The target was a DUF3768 domain-containing protein from Alphaproteobacteria.

Target sequence: MLTTVPDVDRTRALNDILRRSLSGGLLMLTAGVIALGRERQQTILDAIAVYDDFTPDNDPRGEHDFGALEVAGERVFFKIDYYDRAMTGHSPDPADSSITTRMLTVMLAGEY

Starting nanobody, numbered sequentially: EVQLVESGGGLVQAGGSLRLSCVASGIGASTYNMAWYRQPPGNERDWVATITVLNTAYADSVKGRFTVSRDNAKNTLYLQMNSLEPEDTATYYCWDFNNKIWGQGTLVTVSS

All structures and binding effects here were computed, and would need experiments to confirm them.

Trial 1 made the edit Thr31Val in the binder's CDR1, where the threonine had no steady target contact. With Thr31Val in place, the binder was predicted to match the parent sequence. Valine also made no steady contact, so losing the hydroxyl probably mattered little. The edit was not kept.

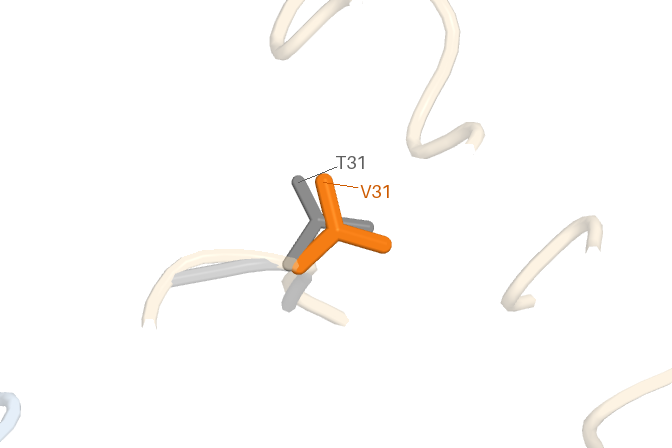
Thr31Val, with no target residue near enough to draw; close-ups show old side chains in gray, new ones in orange and target residues in blue. These views use one predicted model apiece and draw its polar contacts as dashes; the discussion ignores those that don't recur across predictions.

Trial 2 made Val53Asp in CDR2, replacing a valine that lay against target Leu29, on a strand, and Ile34, in a helix. The computed consequence for complex formation was a loss. No reliable pose emerged, plausibly because a carboxylate is costly to bury against hydrocarbon side chains. Val53 stayed.

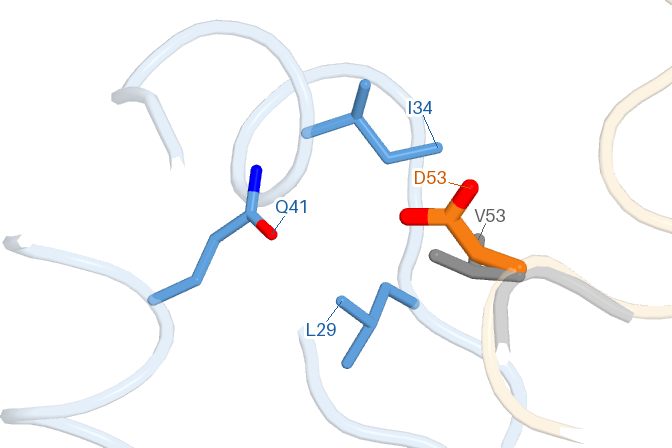
Val53Asp overlaid on the parent pose, near target Leu29, Ile34 and Gln41.

Trial 3 made Asn33Trp in CDR1. The asparagine had touched target Met28 and hydrogen-bonded to the backbone of target Leu29. For Asn33Trp, predicted binding was much lower, and the binder could not be placed with confidence. A bulky indole probably could not reproduce the small amide's fit against the strand. The edit was dropped.

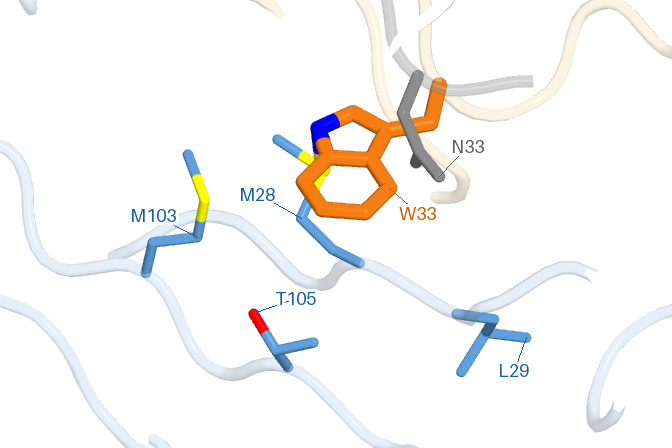
Asn33Trp with target Met28, Leu29, Met103 and Thr105.

Trial 4 made Ala57Asp at a CDR2 residue resting on target Leu26. With this edit, the modelled binder roughly equalled the parent sequence. Aspartate kept that contact, and binder Leu54 gained target Leu29. However, binder Asn55 lost target Gly25 and Leu26, and the salt bridge from framework Asp60 to target Arg85 disappeared. Those interactions seemed dispensable or compensated here. Ala57 remained.

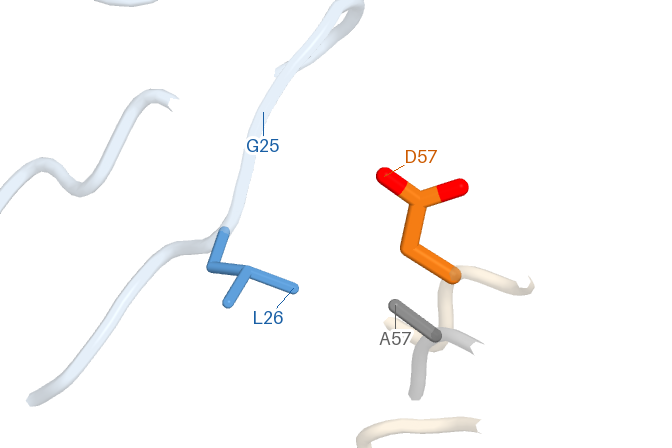
Ala57Asp with target Gly25 and Leu26.

Trial 5 combined Tyr32Arg, Val53Ile and Phe97Ile. Tyr32 in CDR1 had touched target Ile34, Val53 had touched target Leu29 and Ile34, and Phe97 in CDR3 had lain against target Met28, Met87 and Met103. The predicted effect on complex formation was a large loss, with no dependable pose. Removing two aromatic rings from hydrophobic contacts was a plausible cause, although no edit was isolated. All were discarded.

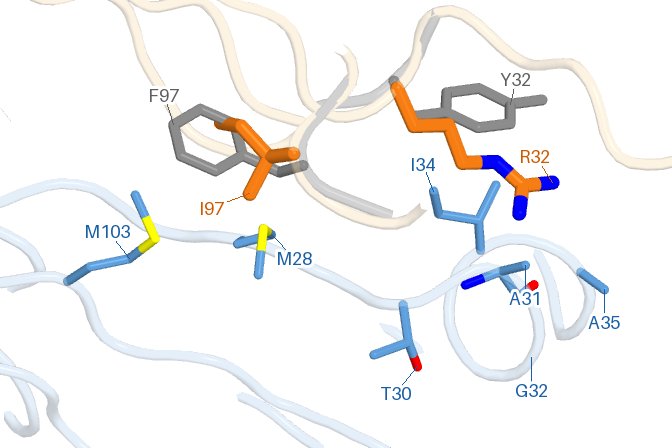
Phe97Ile and Tyr32Arg overlaid on the parent pose, near target Met28, Ile34 and Met103.

Trial 6 combined Phe97Trp, Asn99Lys and Lys100Gln in CDR3. Only Phe97 had made steady contacts, with the three target methionines. For this set, predicted binding was higher. Trp97 met target Tyr83, Met87 and Met103, while Lys99 and Gln100 had no steady partners. The larger ring may have covered this patch more fully, but the trial could not separate the edits. All three entered the parent sequence.

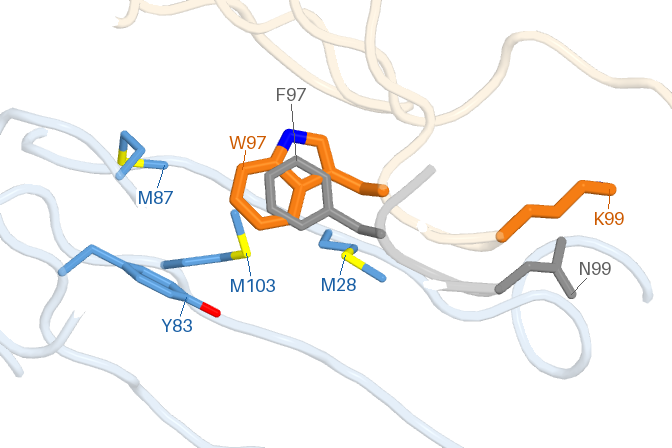
Phe97Trp and Asn99Lys with target Met28, Tyr83, Met87 and Met103.

Trial 7 combined Leu54Phe, Asn55Ala and Trp97Ile. In CDR2, Leu54 had touched target Leu27, and Asn55 had touched target Leu26 while hydrogen-bonding to the target backbone at Gly25 and Leu27. Trp97 had covered target Tyr83, Met87 and Met103. With these edits, the binder was predicted to fall far short of the parent sequence. Its placement was uncertain, perhaps because an amide and a large ring were removed together. None was kept.

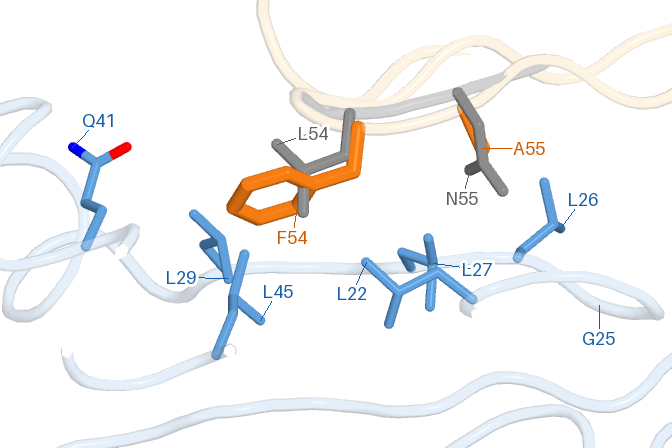
Leu54Phe and Asn55Ala overlaid on the parent pose, near target Gly25, Leu26, Leu27 and Leu29.

Trial 8 combined Thr52Ser, Val53Met and Trp97Tyr. Thr52 in CDR2 had touched target Leu26 and Leu27 and hydrogen-bonded to the latter's backbone; Val53 and Trp97 had held their hydrophobic patches. Computed complex formation suffered. Ser52 kept the hydrogen bond but packed on target Met28 instead, and Met53 kept valine's partners. Tyr97 touched target Met28 and Met103 but missed Tyr83 and Met87, and framework Tyr37 lost its hydrogen bond to the target's Met87 backbone. A looser hold on that loop may have contributed. The set was dropped.

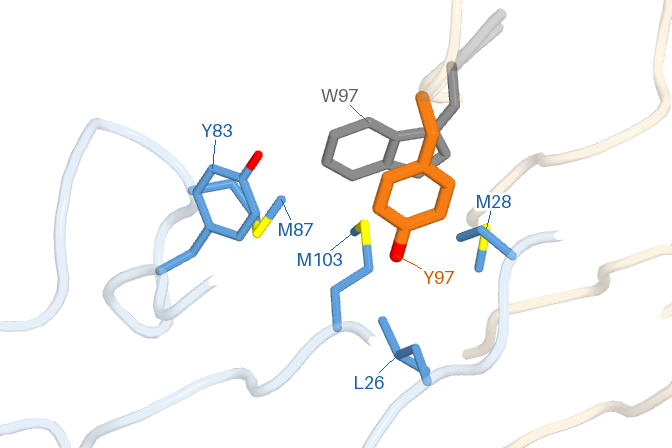
Trp97Tyr with target Leu26, Met28, Tyr83, Met87 and Met103.

Trial 9 combined Asn55Ser, Trp97Phe and Gln100Lys. Asn55 had bonded to the target backbone, Trp97 had reached target Tyr83, and Gln100 had no steady partner. For these edits, predicted binding was lower. Ser55 retained only the bond to target Leu27, Phe97 touched the three methionines without Tyr83, and Lys100 made no steady contact. Binder Thr52 also lost target Leu26. Either smaller side chain could have been responsible, and the parent sequence stood.

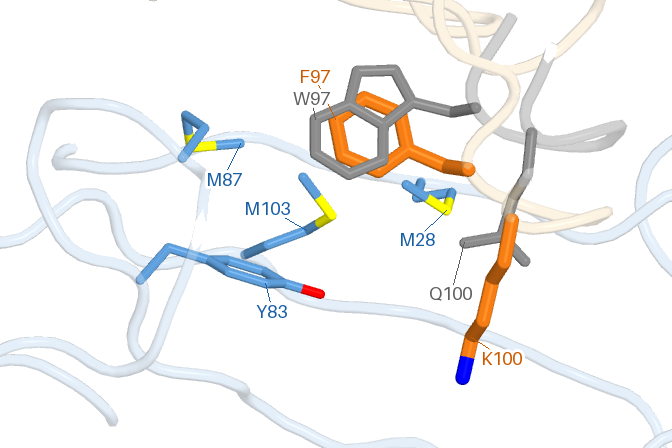
Trp97Phe and Gln100Lys with target Met28, Tyr83, Met87 and Met103.

Trial 10 made Trp97Phe alone, removing the indole from target Tyr83, Met87 and Met103. With Trp97Phe in place, the binder was predicted to underperform the parent sequence by a wide margin. Phenylalanine touched target Leu26, Met28 and Met103, while binder Thr52 and Asn55 lost target Leu26, and Asn55 its bond to target Gly25. This pointed to tryptophan's reach as the likely source of the gain in trial 6, though it left the milder loss in trial 9 unexplained. Trp97 stayed.

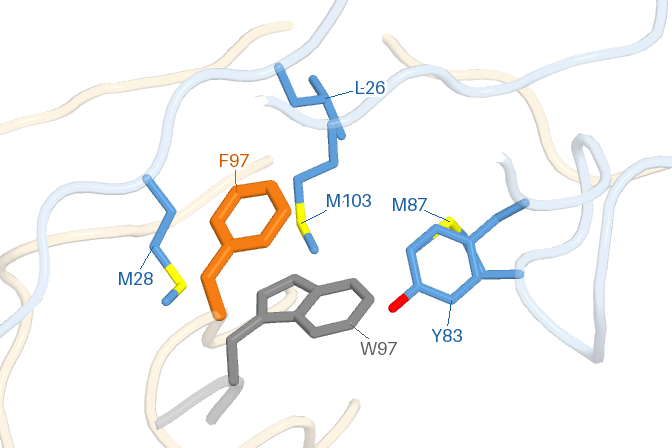
Trp97Phe with target Leu26, Met28, Tyr83, Met87 and Met103.

Trial 11 made Thr52Ile, where threonine had packed on target Leu26 and Leu27 and bonded to the strand's backbone. The computed result for complex formation was a large loss, without a trustworthy pose. Isoleucine adds bulk and lacks the hydroxyl that threonine and serine share, so it probably could neither fit nor bond there. Thr52 was retained.

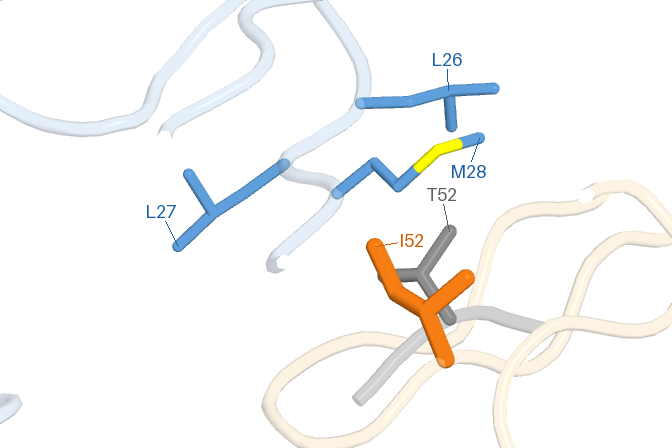
Thr52Ile with target Leu26, Leu27 and Met28.

Trial 12 combined Asn33Tyr, Val53Met and Ala57Arg, at residues that had contacted target Met28 and Leu29, Leu29 and Ile34, and Leu26, respectively. For this set, predicted binding was far lower, and no convincing pose formed. Met53 had allowed a pose in trial 8, whereas a large ring at binder position 33 had not in trial 3. Tyr33 was therefore a suspect, though Arg57 could not be excluded. All were dropped.

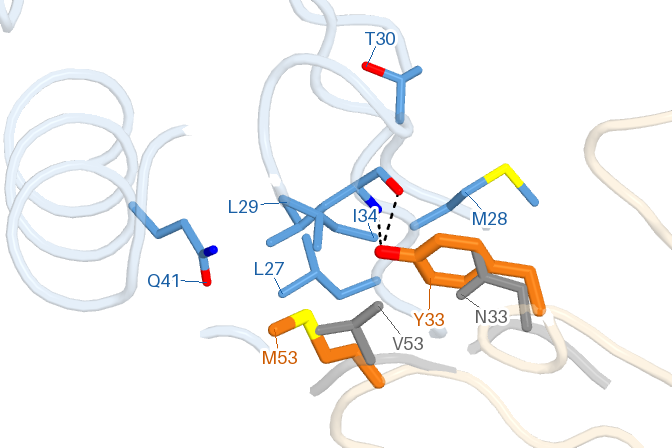
Asn33Tyr and Val53Met with target Leu27, Met28, Leu29 and Ile34.

Trial 13 made Asn55Ser alone, replacing the residue that bonded to the backbone of target Gly25 and Leu27. With Asn55Ser, the modelled binder underperformed the parent sequence. Serine kept the Leu27 bond and touched target Leu26 but missed Gly25, and binder Thr52 lost target Leu26. The longer amide probably seated CDR2 better against the strand, so Asn55 remained.

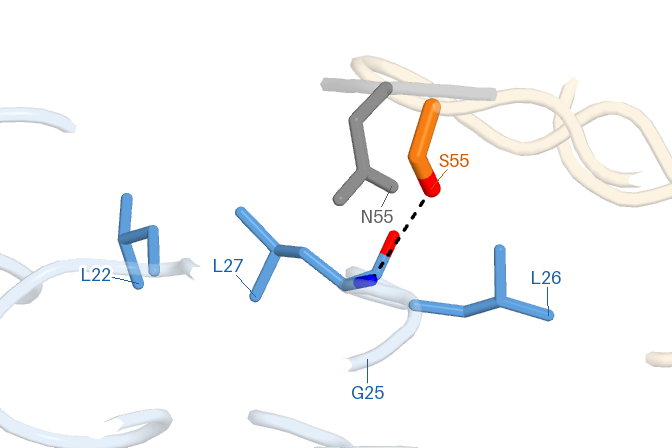
Asn55Ser with target Leu22, Gly25, Leu26 and Leu27.

Trial 14 made Asn98Leu at a CDR3 residue with no steady target contact. The predicted consequence for complex formation was a large gain. Leucine packed against target Met28 and Thr30, and binder Thr52 also reached target Met28. The added nonpolar contact apparently outweighed the loss of binder Val53's contact with target Ile34 and Asn55's bond to target Gly25. Leu98 joined the parent sequence.

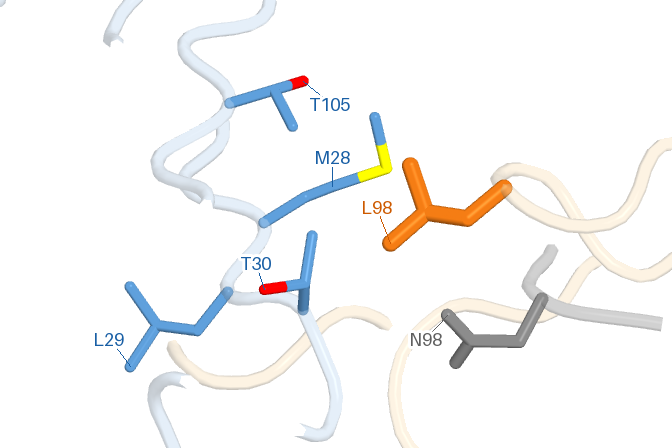
Asn98Leu with target Met28, Leu29, Thr30 and Thr105.

Trial 15 made Ala57Gly, where alanine no longer had a steady target contact. For Ala57Gly, predicted binding was lower. Glycine only grazed target Leu26, yet binder Val53 regained target Ile34 and Asn55 its bond to target Gly25. The contacts did not explain the loss, and the edit was not kept.

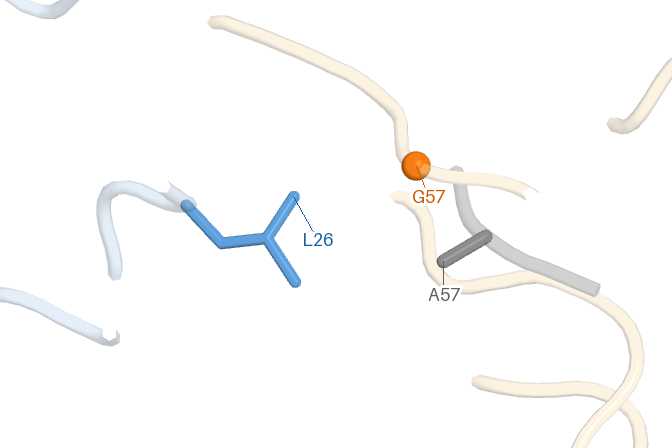
Ala57Gly with target Leu26.

Trial 16 combined Thr56Ile, Ala57Gly and Leu98Asp. Neither CDR2 residue had a steady partner, while Leu98 had touched target Met28 and Thr30. With these edits, the binder was predicted to outbind the parent sequence by a large margin. Ile56 and Gly57 only brushed target Leu26, and Asp98 made no steady contact. Elsewhere, framework Trp47 gained a backbone-to-backbone hydrogen bond with target Ala86, binder Val53 regained target Ile34, and binder Leu54 reached target Leu29. The binder may have settled better as a whole, but no single edit could be credited. All three were carried forward.

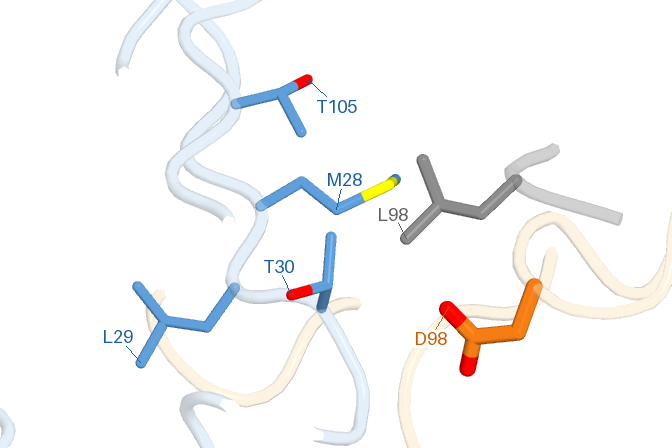
Leu98Asp with target Met28, Leu29, Thr30 and Thr105.

Trial 17 combined Tyr32Arg, Asn33Ser and Gly57Glu. Tyr32 had touched target Ile34, Asn33 had engaged target Met28 and Leu29, and Gly57 had grazed target Leu26. Computed complex formation fell sharply, and the pose was unresolved. Two charges near hydrophobic residues and a lost amide were all possible causes. None was adopted.

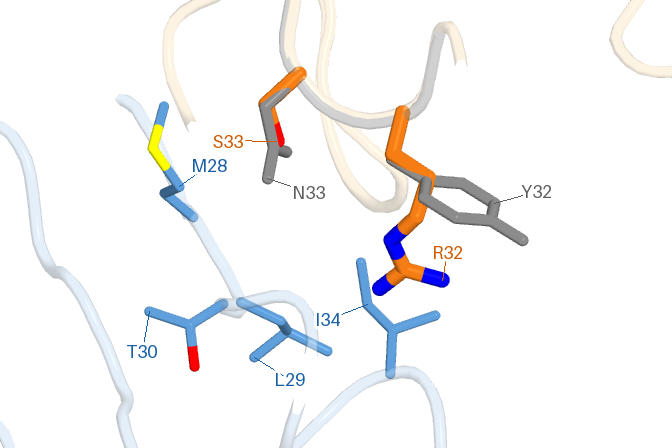
Asn33Ser and Tyr32Arg overlaid on the parent pose, near target Met28, Leu29, Thr30 and Ile34.

Trial 18 combined Asn33Ser, Leu54Gly and Trp97Asp. Asn33 had bonded to the target strand, Leu54 had touched target Leu27 and Leu29, and Trp97 had covered target Met28, Tyr83, Met87 and Met103. For this set, predicted binding was much lower, with no credible placement. The edits probably removed too much packing while putting a charge among methionines, and were discarded.

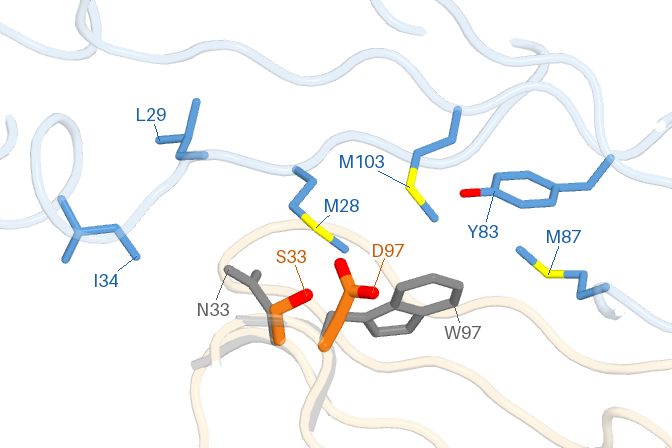
Trp97Asp and Asn33Ser overlaid on the parent pose, near target Met28, Leu29, Tyr83, Met87 and Met103.

Trial 19 made Asn33Asp, where asparagine had touched target Met28 and bonded to the target's Leu29 backbone. With Asn33Asp in place, the binder was predicted to trail the parent sequence. Aspartate kept the packing but lost the bond. It has nearly the same shape but no side-chain hydrogen to donate, suggesting that the amide served as a donor. Asn33 stayed.

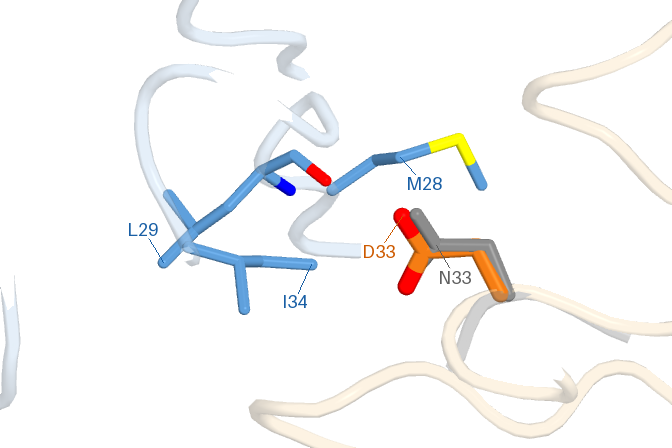
Asn33Asp with target Met28, Leu29 and Ile34.

The best design came from trial 16 and carried Thr56Ile, Ala57Gly, Phe97Trp, Asn98Asp, Asn99Lys and Lys100Gln. It was predicted to bind far better than the starting nanobody, with a confidently modelled interface.

Final sequence: EVQLVESGGGLVQAGGSLRLSCVASGIGASTYNMAWYRQPPGNERDWVATITVLNIGYADSVKGRFTVSRDNAKNTLYLQMNSLEPEDTATYYCWDWDKQIWGQGTLVTVSS

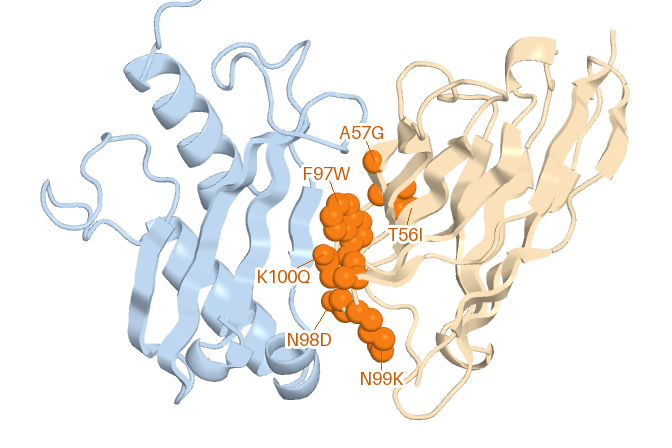
The final complex, with the target pale blue, the binder pale orange and side chains that differ from the start as orange spheres.

Overall, the predictions favored a binder that paired hydrophobic packing with hydrogen bonds to the target backbone from Gly25 to Leu29. Small polar side chains supplied those bonds: amides at binder positions 33 and 55, and threonine at 52. Binder Tyr32, Val53 and Leu54 covered target Leu27, Leu29 and Ile34, while tryptophan was the preferred residue at 97, spanning target Met28, Tyr83, Met87 and Met103. Framework Tyr37, Trp47 and Asp60 held the target's Arg85 to Met87 loop, although they were never varied. Binder positions 56, 57 and 98 seemed to depend on one another, with Ile56, Gly57 and Asp98 favored as a set. The predictions argued against bulk or a carboxylate at binder position 33, isoleucine at 52, a negative charge at 53, a shorter side chain at 55 and a smaller ring at 97.